A phenylalanine sits partway along a helix of a DUF1659 domain-containing protein from Staphylococcus, its large ring standing out beside two small alanines. That protein is our target, and the binder is a nanobody. Every structure and binding effect described here is a model's prediction, and none should be taken as an experimental result.

The target sequence: MNGINQLTVTFSRSFAGPDGKVKNFSRRFANINPQATTEQIKAFKVALENMLGEQFTTIELNKSEIVH

The starting nanobody: EVQLLESGGGLVQPGGSLRLSCAASGRTSSIYMMGWFRQAPGKGREFVATIFELVGTTYYGDSVKGRFTISRDNSKNTAYLQMNSLRAEDTAVYYCAAVSRRPGSSIYSGVDSYWGQGTQVTVSS

Residues are numbered sequentially along each chain, without an antibody numbering scheme. Each round makes substitutions in the parent sequence, meaning the best design so far, and is judged against it. At the outset, the nanobody has no reliable predicted position on the target.

Round 1 makes V111S in CDR3, which ranks about level with the parent sequence. Neither version docks convincingly, so there are no contacts to compare between the greasy valine and the small, polar serine. Valine stays.

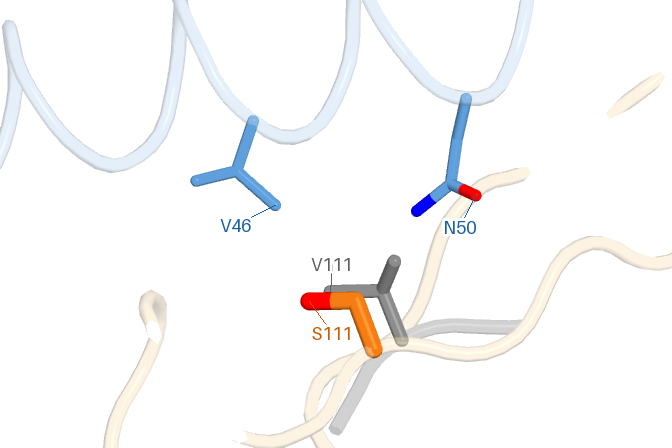
V111S near target V46 and N50, with the old side chain in gray, the new one in orange and target residues in blue. Throughout, dashed lines are the polar contacts of just the one model drawn; some don't hold up in repeat predictions, and the text doesn't count them.

Round 2 tries L54V in CDR2, and the ranking hardly moves. The shorter valine rests against target Q40, whereas the leucine had no dependable placement. That contact brings no clear advantage, and the substitution is not kept.

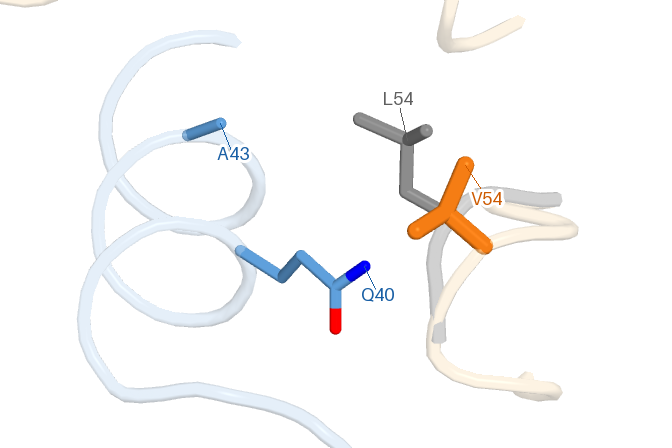
L54V with target Q40 and A43.

In round 3, V111E underperforms in silico. With neither complex placed reliably, contacts cannot explain the drop. Since serine was tolerated at this CDR3 position, glutamate's charge or length is a likelier cause than polarity alone.

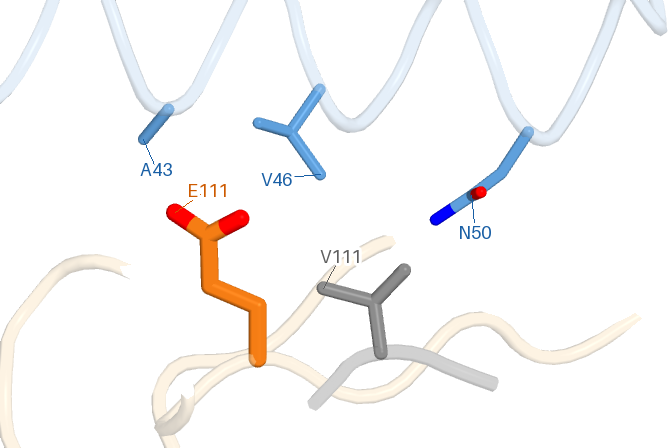
V111E with target A43, V46 and N50.

Round 4 brings T50L to CDR2, and it ranks better. The nanobody now settles into a defined position, with the leucine just grazing target F44, L48 and M51. Replacing a hydroxyl-bearing side chain with a longer hydrocarbon plausibly suits this oily face of the helix. T50L joins the parent sequence.

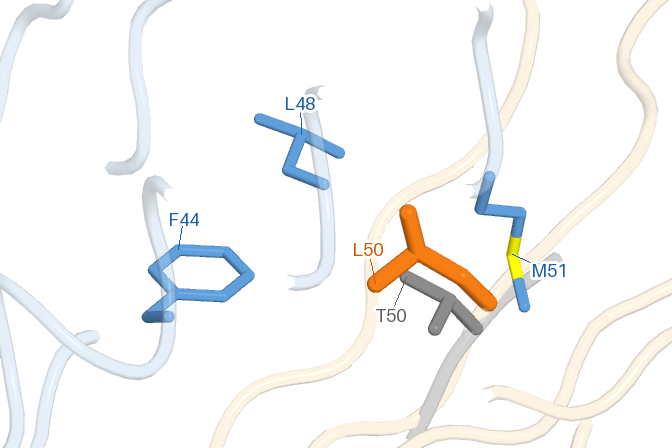
T50L with target F44, L48 and M51.

V99L, in round 5, ranks far worse. The CDR3 valine sits against target A47 and M51, and with leucine the docking becomes uncertain. Both side chains are hydrophobic, so the likely problem is fitting a longer, differently branched one against the helix.

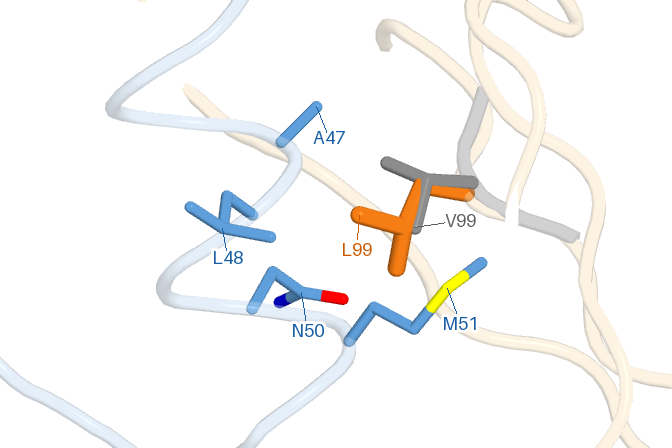
V99L laid onto the earlier design's pose, with target A47, L48, N50 and M51.

Round 6 tests V55H in CDR2, which underperforms badly in silico. The valine nestles among target I32, A36, Q40 and F44, while its backbone hydrogen-bonds to the backbone of target N33. The histidine variant has no trustworthy placement. A larger, more polar ring may fit this niche poorly and pull the two backbones apart.

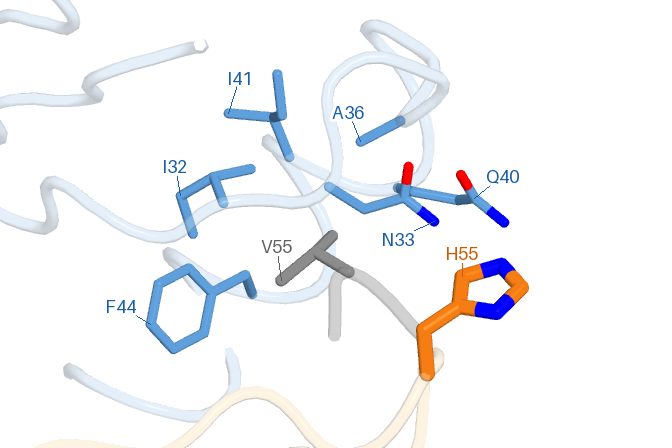
V55H laid onto the earlier design's pose, with target I32, N33, A36, Q40, I41 and F44.

Next door in CDR2, round 7 makes L54H and ranks far worse. The leucine only brushes target Q40, yet histidine leaves the complex without a clear arrangement. So light a contact does not explain so large a loss.

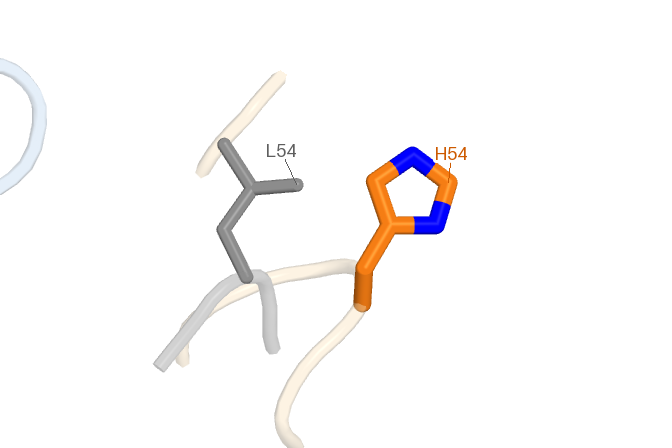
L54H laid onto the earlier design's pose, with no target residue close enough to draw.

Round 8 moves to CDR1 with Y32F, which ranks worse. The tyrosine lies against target A47, and the phenylalanine variant cannot be placed with confidence. Only a hydroxyl has gone, suggesting that a polar tip is useful here.

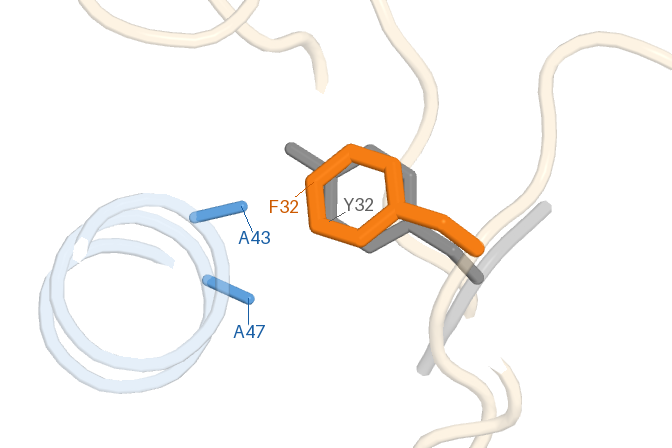
Y32F with target A43 and A47.

With A97M at the base of CDR3, round 9 underperforms by a wide margin in silico. The alanine just reaches target M51, and methionine unsettles the docking. There may simply be no room for a long side chain.

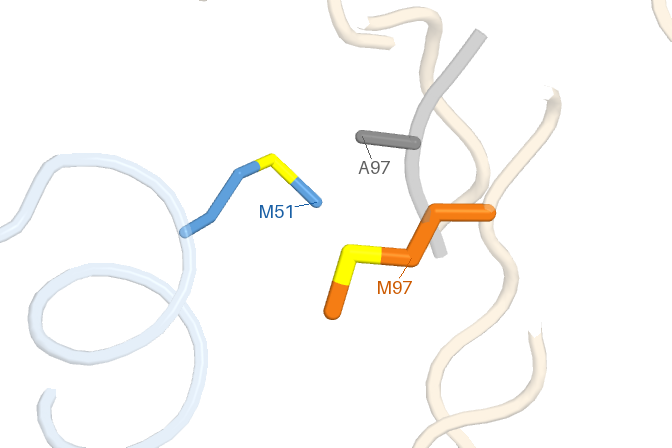
A97M with target M51.

Round 10 introduces G35Q in CDR1, and the design ranks far worse. The glycine makes only glancing contact with target M51, and with glutamine no convincing complex emerges. Having no side chain here may leave space for the target methionine or for the nanobody's own packing.

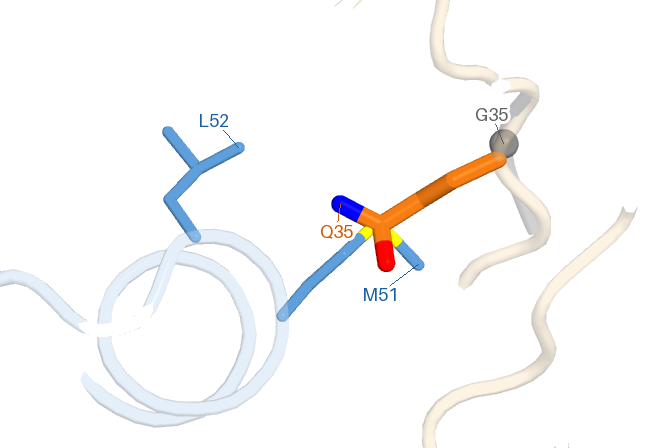
G35Q laid onto the earlier design's pose, with target M51 and L52.

In round 11, the CDR2 substitution F52L ranks far worse. The binder's phenylalanine spreads across target A43, F44 and A47, while the leucine variant has no settled position. A broad, flat ring probably covers this stretch of helix in a way that leucine cannot. The parent sequence still carries only T50L.

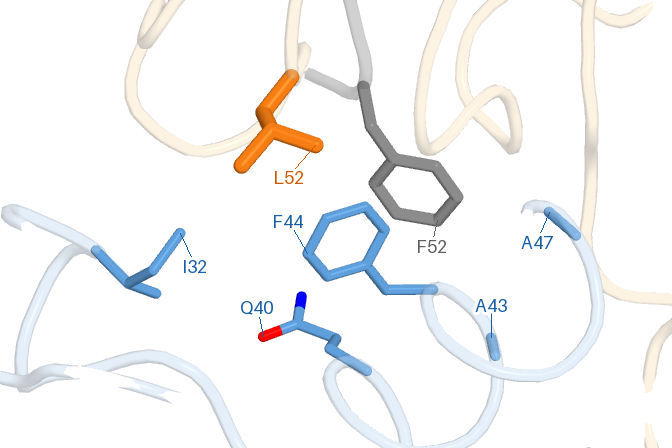
F52L with target I32, Q40, A43, F44 and A47.

Round 12 pairs F52Y with T57V, both in CDR2, and outperforms the parent sequence in silico. The tyrosine keeps a ring against target F44 and trades packing on A43 and A47 for a hydrogen bond to the backbone of target Q40. At binder position 57, threonine touched target I32 and F44. Valine, similar in shape but nonpolar, meets the rings of target F29 and F44.

Other contacts shift too. Binder Y32 gains packing on target A43 and a hydrogen bond to its backbone, and the backbone of binder L54 bonds to target N33. Binder V55 loses contact with target I32 and F44. Either substitution could account for the gain, and both are carried forward.

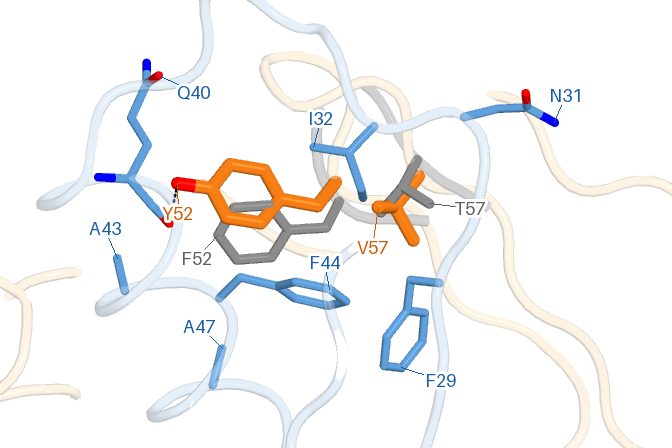
F52Y and T57V with target F29, N31, I32, Q40, A43, F44 and A47.

Round 13 makes Y32Q in CDR1, which ranks better. The tyrosine lay on target A43 and A47 and hydrogen-bonded to the A43 backbone, whereas glutamine merely skims A47. Meanwhile, binder M33 gains packing on target L48, and binder L50 on target M51. Binder Y52 moves its hydrogen bond from the backbone of target Q40 to that of F44, and binder L54 loses its bond to target N33.

A slimmer side chain may let its neighbors seat better on the helix, while keeping the polar tip that phenylalanine lacked. Y32Q enters the parent sequence.

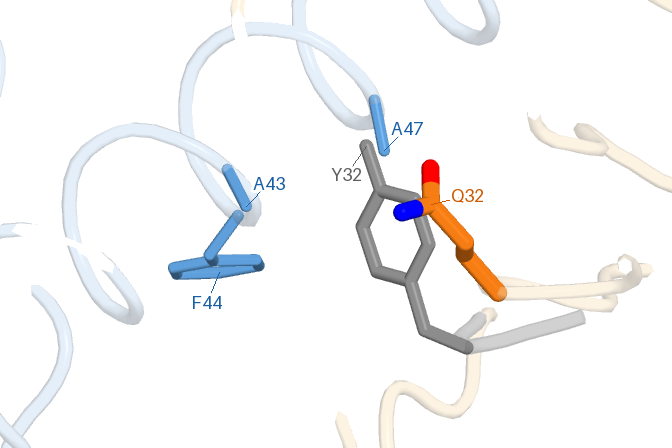
Y32Q with target A43, F44 and A47.

Y52N follows in round 14 and underperforms in silico. Asparagine at this CDR2 position still touches target F44, but loses the hydrogen bond to its backbone and the packing on target A47. Binder V57 picks up target I32, while binder V55 lets go of target A36. Together with the leucine result, this points to a preference for an aromatic ring, and tyrosine stays.

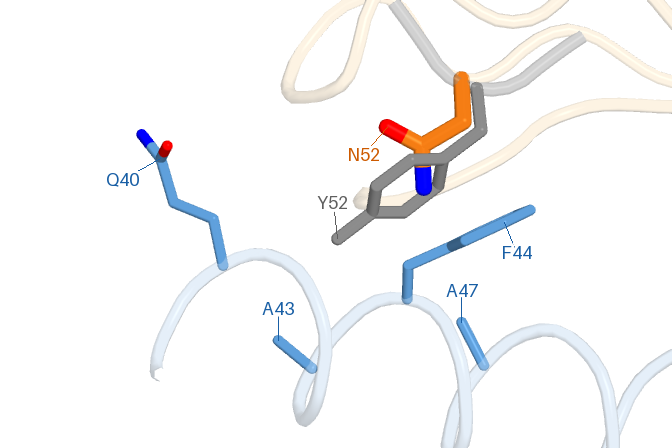
Y52N with target Q40, A43, F44 and A47.

Round 15 combines M33T in CDR1 with I107P in CDR3, and the pair ranks worse. The long, flexible methionine spans target F44, A47, L48 and M51, of which threonine reaches only M51. The isoleucine leans on target E39, whereas proline just grazes target A43. Lost hydrophobic coverage is a plausible cause, but proline could also distort the loop, and the effects cannot be separated. Neither is kept.

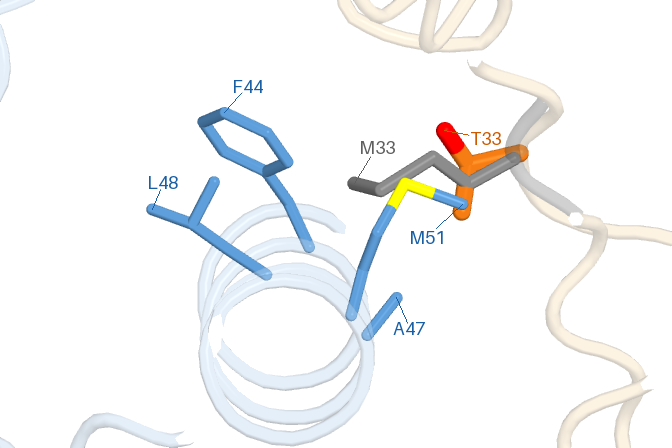
M33T with target F44, A47, L48 and M51.

Round 16 puts V99H and I107K into CDR3, and the result ranks far worse. Histidine retains the valine's contacts with target N50 and M51 but loses A47. Lysine lies against target E39 as isoleucine did, with no salt bridge predicted despite the opposite charges. Binder F37 also loses target L52, and binder V111 loses target V46. Crowding at position 99 would agree with the V99L result, though the lysine may share the blame. Both are discarded.

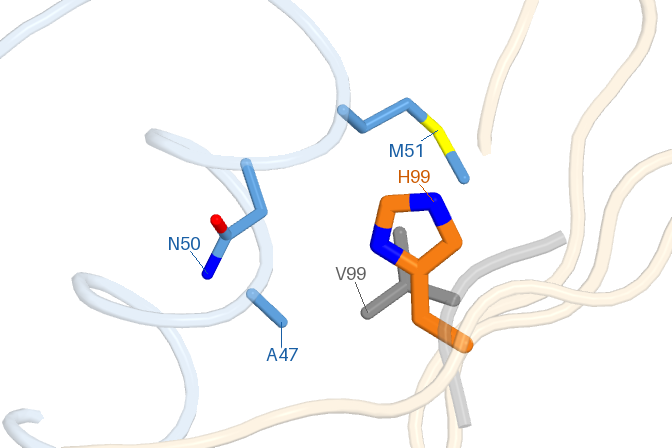
V99H with target A47, N50 and M51.

The best design overall comes from round 13. It carries Y32Q, T50L, F52Y and T57V, ranks far better than the start, and has a confidently predicted interface.

Its sequence: EVQLLESGGGLVQPGGSLRLSCAASGRTSSIQMMGWFRQAPGKGREFVALIYELVGVTYYGDSVKGRFTISRDNSKNTAYLQMNSLRAEDTAVYYCAAVSRRPGSSIYSGVDSYWGQGTQVTVSS

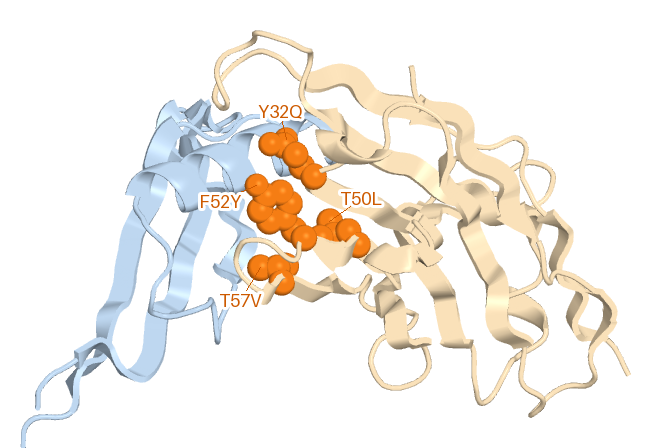
The whole final complex, with the target in pale blue, the binder in pale orange and side chains that differ from the start as orange spheres.

Against this target, the predictions favor a close-fitting hydrophobic cover for the helix face formed by F44, A47, L48, M51 and L52. On the binder, that means a long nonpolar side chain at 33, leucine at 50 and an aromatic ring at 52, where tyrosine can also bond to the helix backbone. Framework F37 and F47 extend the cover over target L52. Compact valines suit binder positions 55, 57 and 99, with V55 also pairing backbone to backbone with target N33.

Around the edge, binder Y59 hydrogen-bonds to target R27, while binder I107, Y108 and V111 rest on target E39, K42 and V46, respectively. Binder position 32 does best with polar glutamine, even though it makes little contact. The predictions argue against extra bulk at binder positions 35, 97 and 99, all near target M51, as well as histidine at 54 or 55, glutamate at 111 and losing the ring at 52.